# Shaping a minibinder for a polyprenyl synthetase

A lone tryptophan, set in a helix, distinguished the site examined on polyprenyl synthetase from Myxococcia. The site also held charged and aliphatic side chains and a loop rich in proline and glycine. Its partner was a helical minibinder of 81 residues. All structures and binding effects described here were computed, not measured.

Target sequence: MYVARNKDTRRMAQGQMNLDSWMADVRRQVDLLLERFFEAKAKEAEALSPRAIDLVTEVKHLTMRGGKRLRPIVTAAAFRAAHGPGPVGATFEVGASLELLQTYLLIHDDWMDEDVERRGGPAVHYAFQQKHDHAHLGASLGILAGDLASTFSWELFLDGQFPEGCRHDANVLFVKIQKEVFAGQQLDLMADEDVERMHDLKTGSYTTRGPAELGGLLANADEKAMRALHDWSTPLGVAFQLRDDLLSTFGSAQETGKPGDDLRHGKHNAVIGAFRKRAPDDAALAVVDAVWGRPHASDEAVAAATVVLAEAKADVEARLSILADDAMTALTSGPFDDEAKQMLEEVTRRLTDRGS

Starting binder: MRKLDRRQILDLRYFIRYLEYHFPDISLEELYELFSEFDDLDDVFDFVFDEIGYDYELPEYQEYFEERYTLDELLDVIKNY

Predicted starting complex, target first:
Amino acid sequence: MYVARNKDTRRMAQGQMNLDSWMADVRRQVDLLLERFFEAKAKEAEALSPRAIDLVTEVKHLTMRGGKRLRPIVTAAAFRAAHGPGPVGATFEVGASLELLQTYLLIHDDWMDEDVERRGGPAVHYAFQQKHDHAHLGASLGILAGDLASTFSWELFLDGQFPEGCRHDANVLFVKIQKEVFAGQQLDLMADEDVERMHDLKTGSYTTRGPAELGGLLANADEKAMRALHDWSTPLGVAFQLRDDLLSTFGSAQETGKPGDDLRHGKHNAVIGAFRKRAPDDAALAVVDAVWGRPHASDEAVAAATVVLAEAKADVEARLSILADDAMTALTSGPFDDEAKQMLEEVTRRLTDRGS
Amino acid sequence: MRKLDRRQILDLRYFIRYLEYHFPDISLEELYELFSEFDDLDDVFDFVFDEIGYDYELPEYQEYFEERYTLDELLDVIKNY
């Protein structure tokens, strides 16, 4: 017989929530789920053909090679904030599904954007190109790998344990998320001038808004809580991407790797959008044009462009602050208790103020 | 012992995943043998609290599972996991 000892005094003294530890535990448990999932999928693929393992392997490599598991964290946090009953692990299939959705999108985006690197390794289309010494075959296998990741995302989503009566709404929402992402990616490829709409659709939809609303459905949240989750997560998603745009334009080697990355790649990000909106004179345009879309632009030319972009930087910083405040106001006005507010405030801080 | 439906089995499987995460060096077979010597779920949660200390989710799991399930039901799901 196991004999319990003096547990109540120590646990009462340690009753404060440690959000960093909780988020790390969610991330690690989702990573464990994904590892087991990929092990099972590799066996299923092998039963079809030894060659079929290769697609599973590349989807697994990209999925497991990085990522902060923000979507599972947002989903789990929304579930708890809406007083979802029972184990938080009931959200992990949905969280893992969103990670596979991201993997799918990244595989296809890397080919569309002609990127050869992702998360410190080769993009999937490029990995296959190198393996087979064949660009078209590499692209073709990349298309299939993305399709497979999308299928895996749905497979995990179908295992999501939504309360009775929430399943149809959850399916509709998951379809809506994907339609929004596709529209956002189309806007990005066509360099649409409404950068905030593009960020909201391409990234916010499946990074914050979708995950938060799915967490609410898992909790069987009422309409008031669902609206508060929507109003919190929508500005948060745009703020998250504005922060990324600032780092990718002005960042240091520690934060973005290389200053001016978005400038050299010719990215239509929020900083460039704000710059153009100010109707800059020809001298300012020429300084930015010397680096924009020029992969070999010198560090000196990049530094000159960042000086010219200082007012656009301030505009984006001000907009980011407004969006973060809107997210915080939604929390304060929402039906959340103090513990739930603390949790969602920490998620907000991680996505807007504290970096990746 | 009643027959658990799909949702109830999944609830208990989520707790088993929590146990696996916090006890990576103890197999489920070993946990089954240990928990088989206990009288109820309160003993299970006493053991888990003593071994891992405070965890944010653990009080919620204790309240939820003690209200809804028995030790024998947990053991049955572990055995068939």
């Amino acid at each position: 017989m196991y004999v319990a000892r003096n547990k109540d005094t120590r646990r009462m003294a340690q009753g404060q929530m440690n959000l960093d530890s909780w988020m790390a535990d969610v991330r690690r448990q989702v990573d464990l789920l994904l590892e087991r999932f990929f092990e099972a999928k590799a066996k299923e693929a092998e039963a079809l053909s030894p060659r079929a393992i290769d697609l599973v392997t590349e989807v697994k490599h990209l999925t497991m090679r990085g990522g902060k598991r923000l979507r599972p964290i947002v989903t789990a946090a929304a579930f708890r904030a809406a007083h979802g009953p029972g184990p938080v692990g009931a959200t992990f299939e949905v969280g893992a599904s969103l990670e596979l959705l991201q993997t799918y999108l990244l595989i296809h985006d890397d080919w569309m954007d002609e990127d050869v690197e992702r998360r410190g390794g080769p993009a999937v289309h490029y990995a296959f190109q190198q393996k087979h010494d064949h660009a078209h075959l590499g692209a073709s296998l990349g298309i299939l790998a993305g399709d497979l990741a999308s299928t895996f995302s749905w497979e995990l989503f179908l295992d999501g344990q939504f309360p009775e009566g929430c399943r149809h709404d959850a399916n509709v929402l998951f379809v809506k998320i994907q339609k929004e992402v596709f529209a956002g990616q189309q806007l990005d490829l066509m360099a649409d001038e409404d950068v905030e709409r593009m960020h909201d659709l391409k990234t916010g939809s499946y990074t914050t808004r979708g995950p938060a609303e799915l967490g609410g459905l898992l909790a069987n949240a009422d309409e008031k809580a669902m609206r508060a989750l929507h109003d919190w997560s929508t500005p948060l998603g745009v703020a998250f991407q504005l922060r990324d745009d600032l780092l990718s334009t002005f960042g240091s080697a520690q934060e973005t790797g290389k200053p001016g990355d978005d400038l050299r790649h010719g990215k239509h990000n929020a900083v460039i959008g704000a710059f153009r909106k100010r109707a800059p004179d020809d001298a300012a345009l020429a300084v930015v044009d010397a680096v924009w879309g020029r992969p070999h632009a010198s560090d000196e030319a990049v530094a000159a462009a960042t000086v010219v972009l200082a007012e656009a930087k301030a505009d984006v910083e001000a907009r980011l602050s407004i969006l973060a405040d809107d997210a915080m106001t939604a929390l304060t006005s929402g039906p959340f208790d103090d513990e739930a507010k603390q949790m969602l405030e920490e998620v907000t801080r991680r996505l807007t103020d504290r970096g990746s | 012992m009643r027959k658990l439906d799909r949702r109830q089995i999944l609830d208990l499987r989520y707790f088993i995943r929590y146990l696996e995460y916090h006890f990576p060096d103890i197999s489920l077979e070993e946990l089954y043998e240990l928990f088989s010597e206990f009288d109820d779920l309160d003993d299970v949660f006493d053991f888990v609290f003593d071994e891992i200390g405070y965890d944010y989710e653990l009080p919620e799991y204790q309240e939820y599972f003690e209200e809804r399930y028995t030790l024998d039901e947990l053991l049955d799901v572990i055995k068939n996991y």

Each trial made swaps in the parent, the best design up to that point.

## 1. E20D/Y56K

For E20D/Y56K, the predicted outcome was a large loss of affinity. Binder Glu20, in helix 1, had formed a salt bridge with target Arg36, while Tyr56, in helix 4, lay against target Met17, Trp22, Glu339 and Met343. Shortening the acid and replacing the ring may have disrupted both patches, but the variant could not be placed reliably.

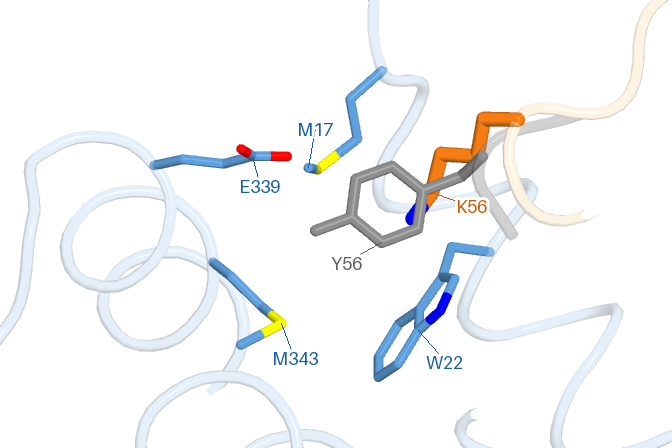
Y56K with target Met17, Trp22, Glu339 and Met343, showing the old side chain in gray, the new in orange and target residues in blue. These views use one predicted model apiece and draw its polar contacts as dashes; the description keeps to bonds found in a majority of the models.

## 2. Y21A/P59N

The Y21A/P59N variant's affinity was estimated to be far higher than the parent's. Binder Tyr21 had hydrogen-bonded to target Asp25 and Arg28, whereas alanine simply rested against Arg28. In helix 4, Asn59 gained a hydrogen bond to target Arg11. Reduced crowding or removal of a helix-straining proline could have helped. Both swaps were carried forward.

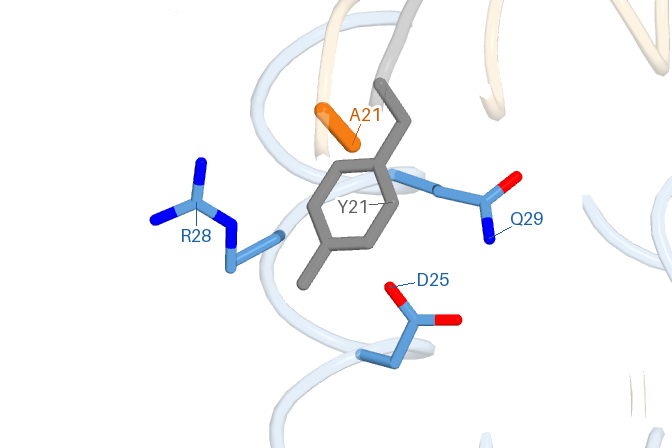
Y21A with target Asp25, Arg28 and Gln29.

## 3. Y56E/E63N/E66P

After Y56E/E63N/E66P, the binder was predicted to bind far more loosely. Its Glu56 still touched target Met17 and paired with Arg80, but lay near the like-charged Glu339, and the binder shifted. Neither Asn63 nor Pro66 engaged the target steadily. Charge repulsion or a stiffened loop may have contributed.

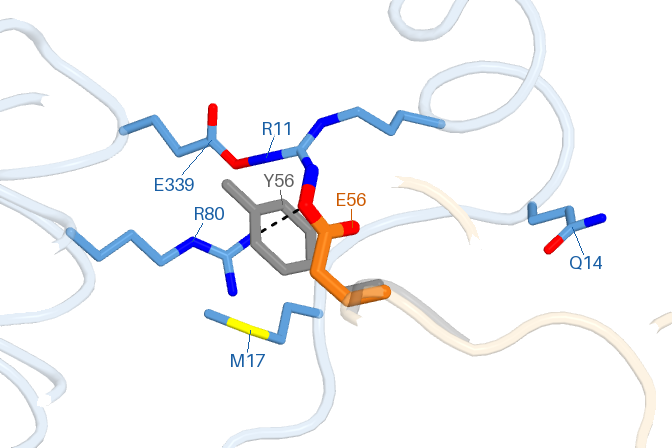
Y56E with target Arg11, Gln14, Met17, Arg80 and Glu339.

## 4. Y56I/Y64A

For Y56I/Y64A, the prediction was a loss of affinity. Binder Ile56 preserved contact with target Met17. Binder Tyr64, however, had covered target Gly86 and Pro87, and alanine only grazed the proline. Aromatic rings stack well on proline, making that loss a plausible cause.

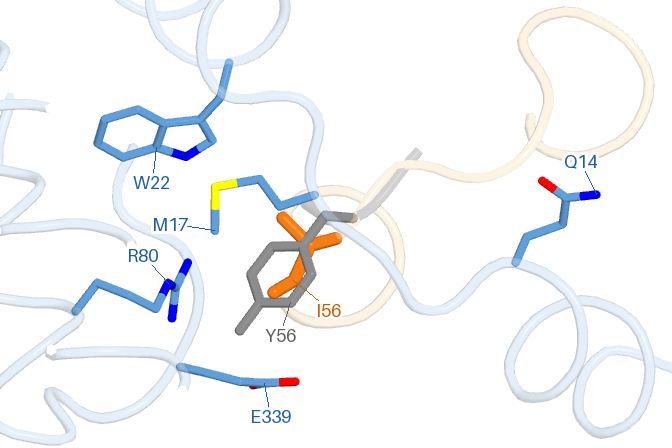
Y56I with target Gln14, Met17, Trp22, Arg80 and Glu339.

## 5. A21D/E60F

The A21D/E60F variant's affinity was estimated to be far below the parent's. Binder Asp21 formed a salt bridge with target Arg28 but approached the negative Asp25. Binder Phe60 added packing against target Gly86 and Pro87, while binder Arg17 lost contacts. Repulsion or added bulk may have unsettled helix 1.

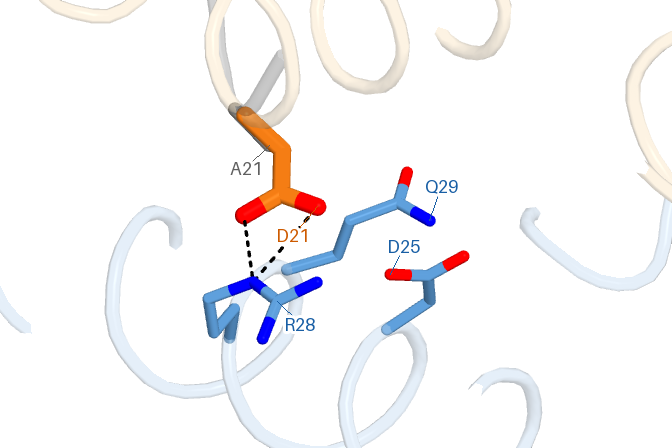
A21D with target Asp25, Arg28 and Gln29.

## 6. Y54D/Y81E

After Y54D/Y81E, the binder was expected to bind much as before, and the parent was retained. Its loop residue Tyr54 had leaned on target Arg10 and Gln14; aspartate only brushed Gln14. Position 81 lost a marginal contact with target Arg36. Neither ring appeared essential.

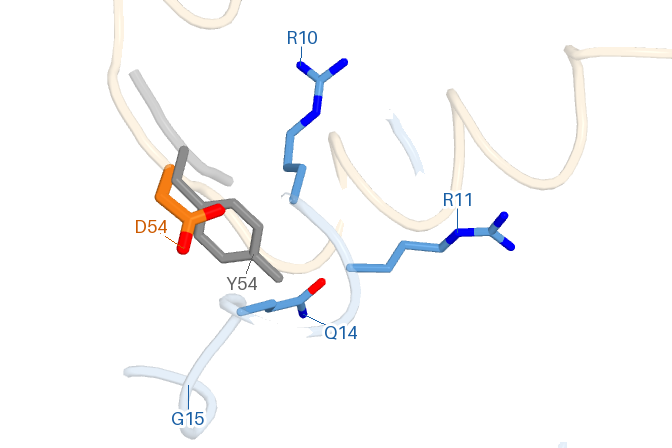
Y54D with target Arg10, Arg11, Gln14 and Gly15.

## 7. F49Y/Y81F

For F49Y/Y81F, the computed outcome was a loss of affinity. With an added hydroxyl, binder residue 49, in helix 3, lost most of its packing against target Arg10, while binder Phe81 settled against target Arg36. These opposing changes left the cause unclear.

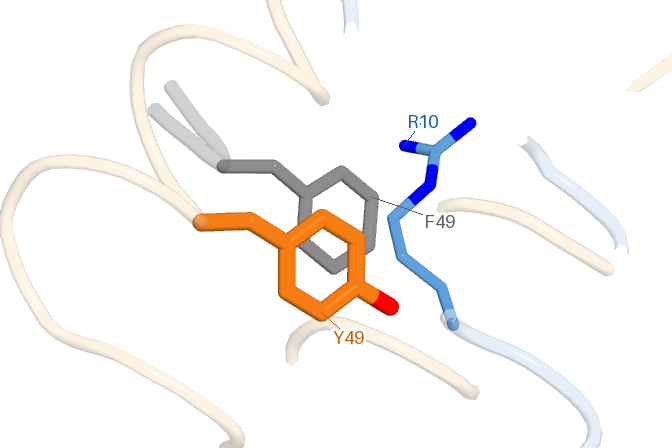
F49Y with target Arg10.

## 8. P24Y/F65L

The P24Y/F65L variant's affinity was estimated to be lower than the parent's. Binder loop position 24 made no lasting contact in either form, and Leu65 lost phenylalanine's faint touch on target Pro87. Packing elsewhere also lapsed, so the effect may have been indirect, through the binder's shape.

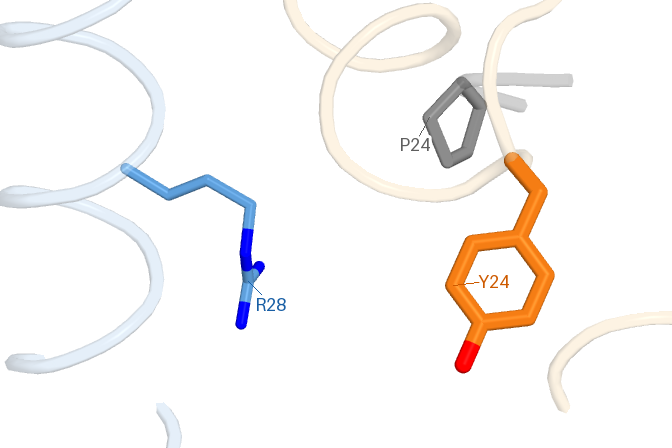
P24Y with target Arg28.

## 9. L10K/R13E

After L10K/R13E, the binder was predicted to bind more tightly. In helix 1, Lys10 kept leucine's packing against target Gln161 and added salt bridges to target Glu93 and Asp159. Position 13 stayed clear of the target. Charge pairing was the likeliest explanation, although the swaps were not separated. Both were carried forward.

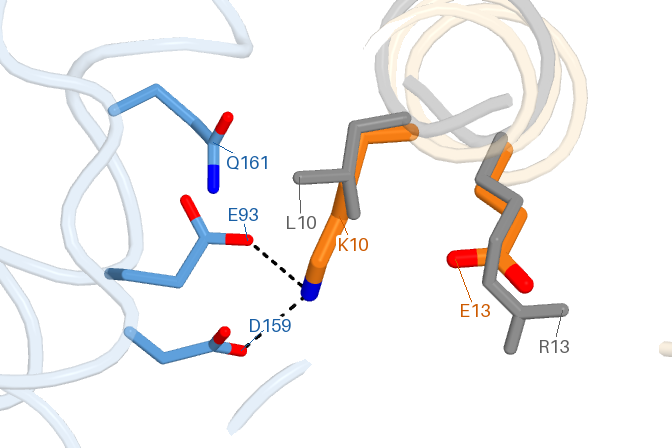
L10K/R13E with target Glu93, Asp159 and Gln161.

## 10. F49Y/Y54D

For F49Y/Y54D, the prediction was little change in affinity, so the parent stood. Binder residue 49 moved from target Arg10 to Arg5, and binder Asp54 paired with Arg5 and hydrogen-bonded to target Gln14. Losing the salt bridge between binder Asp46 and target Arg10 may have offset these gains.

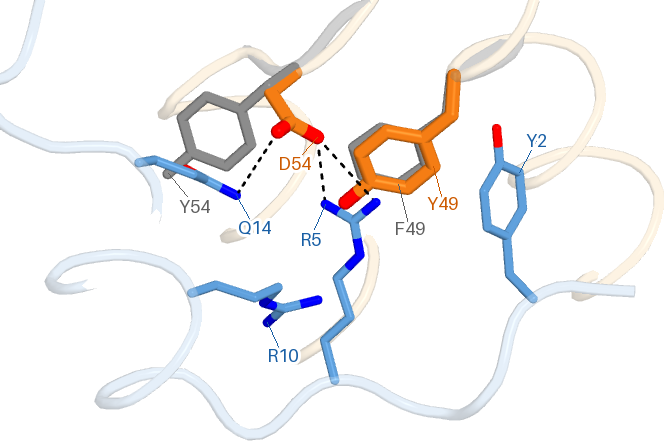
F49Y/Y54D with target Tyr2, Arg5, Arg10 and Gln14.

## 11. A21Y/E60K

The A21Y/E60K variant's affinity was estimated to fall below the parent's. The binder's restored Tyr21 touched target Asp25 and Arg28, but its Arg17 withdrew from target Gln29, Leu32 and Leu33. Binder Lys60 also placed a positive charge against target Arg80. Either crowding or repulsion could have been responsible.

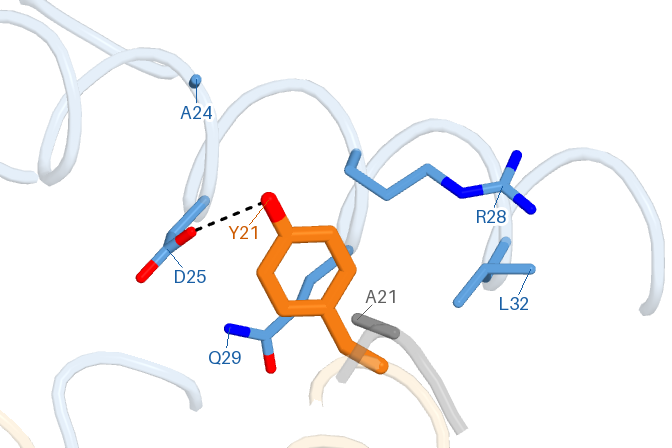
A21Y with target Ala24, Asp25, Arg28, Gln29 and Leu32.

## 12. R17L/Y54E/E60A

After R17L/Y54E/E60A, the binder was expected to bind more tightly. Like arginine, its Leu17 contacted target Gln29 and Leu32, but it exchanged Leu33 for Phe92. This largely nonpolar patch plausibly suited an uncharged side chain. Binder position 54 let go of target Gln14, and position 60 still only skimmed target Arg80. All three swaps were carried forward.

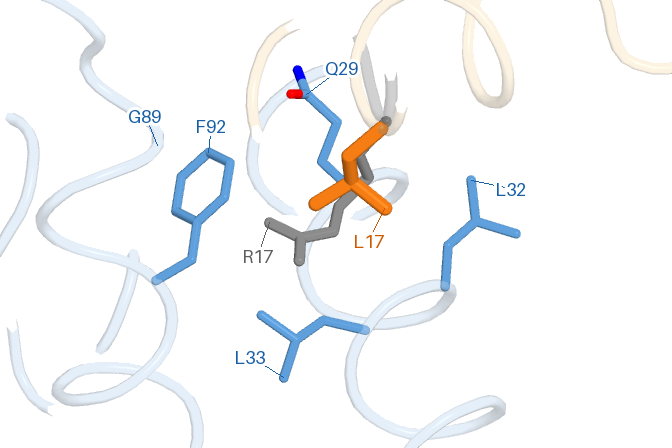
R17L with target Gln29, Leu32, Leu33, Gly89 and Phe92.

## 13. Y14K/E57Y

For Y14K/E57Y, the predicted outcome was a large loss of affinity. Binder Lys14 paired with target Glu93 but gave up tyrosine's packing against target Pro87 and Ala90. Binder Tyr57 remained against target Trp22 and Val88 but lacked glutamate's salt bridge to Arg80. New hydrogen bonds apparently could not compensate.

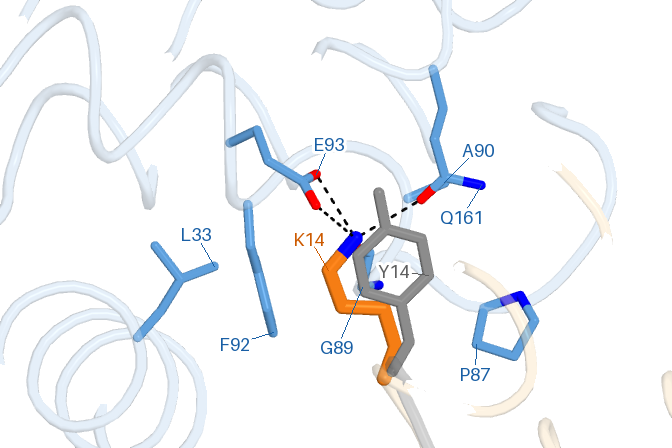
Y14K with target Leu33, Pro87, Gly89, Ala90, Phe92, Glu93 and Gln161.

## 14. R7G/L17Y/Y64A

The R7G/L17Y/Y64A variant's affinity was estimated to be lower than the parent's. Binder Tyr17 reached target Leu33 instead of Phe92, and binder Ala64 lost target Gly86. Binder Arg7 had made only glancing contacts, but glycine may have loosened helix 1, whose Lys10 and Tyr14 also lost contacts.

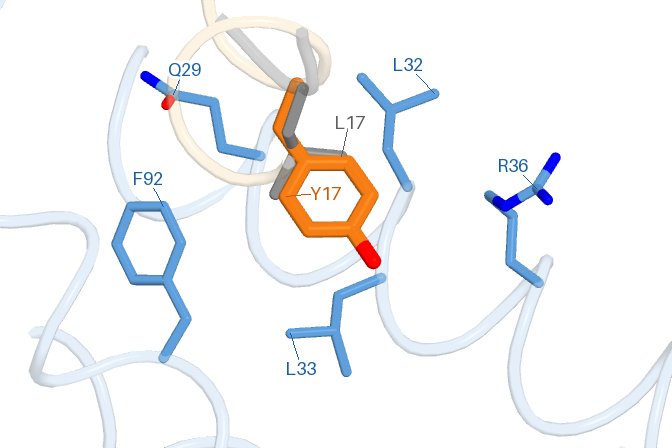
L17Y with target Gln29, Leu32, Leu33, Arg36 and Phe92.

## 15. L17R/D50I

After L17R/D50I, the binder was predicted to bind more loosely. Its restored Arg17 traded target Phe92 for Leu33, while position 50 lost slight contacts with target Tyr2 and Val3. This supported a preference for leucine at position 17 without isolating it.

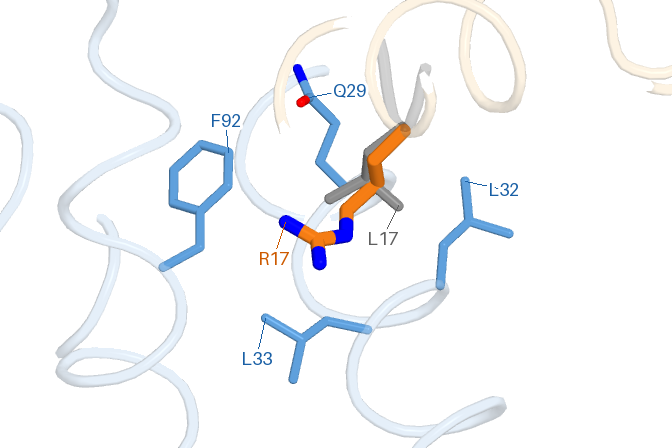
L17R with target Gln29, Leu32, Leu33 and Phe92.

## The final design and the target's preferences

The best design came from trial 12. It carried L10K/R13E/R17L/Y21A/Y54E/P59N/E60A, had a confidently modelled interface, and was predicted to bind far better than the starting design.

Final binder: MRKLDRRQIKDLEYFILYLEAHFPDISLEELYELFSEFDDLDDVFDFVFDEIGEDYELNAYQEYFEERYTLDELLDVIKNY

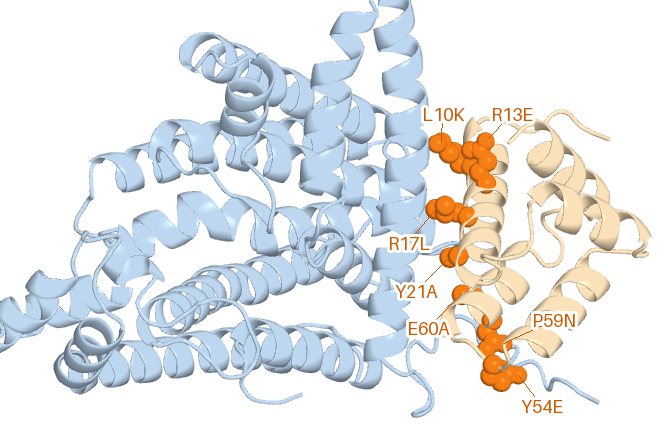
The final complex, with the target pale blue, the binder pale orange and side chains differing from the start as orange spheres.

Because swaps always came in groups, preferences at single positions remained inferences. Along binder helix 1, the predictions favored lysine at 10 for target Glu93 and Asp159, tyrosine at 14 across target Pro87 and Ala90, and leucine at 17 against target Leu32 and Phe92. Glutamate at 20 paired with target Arg36, and a small, neutral residue suited position 21.

Along helix 4, they favored tyrosine at 56 against target Met17, glutamate at 57 for target Trp22 and Arg80, and aromatic rings at 61 and 64 against target Pro87. Binder position 54 appeared tolerant. The predictions disfavored variants that introduced acids near target Asp25 or Glu339, restored bulk at binder position 21, or stripped aromatic cover from target Pro87.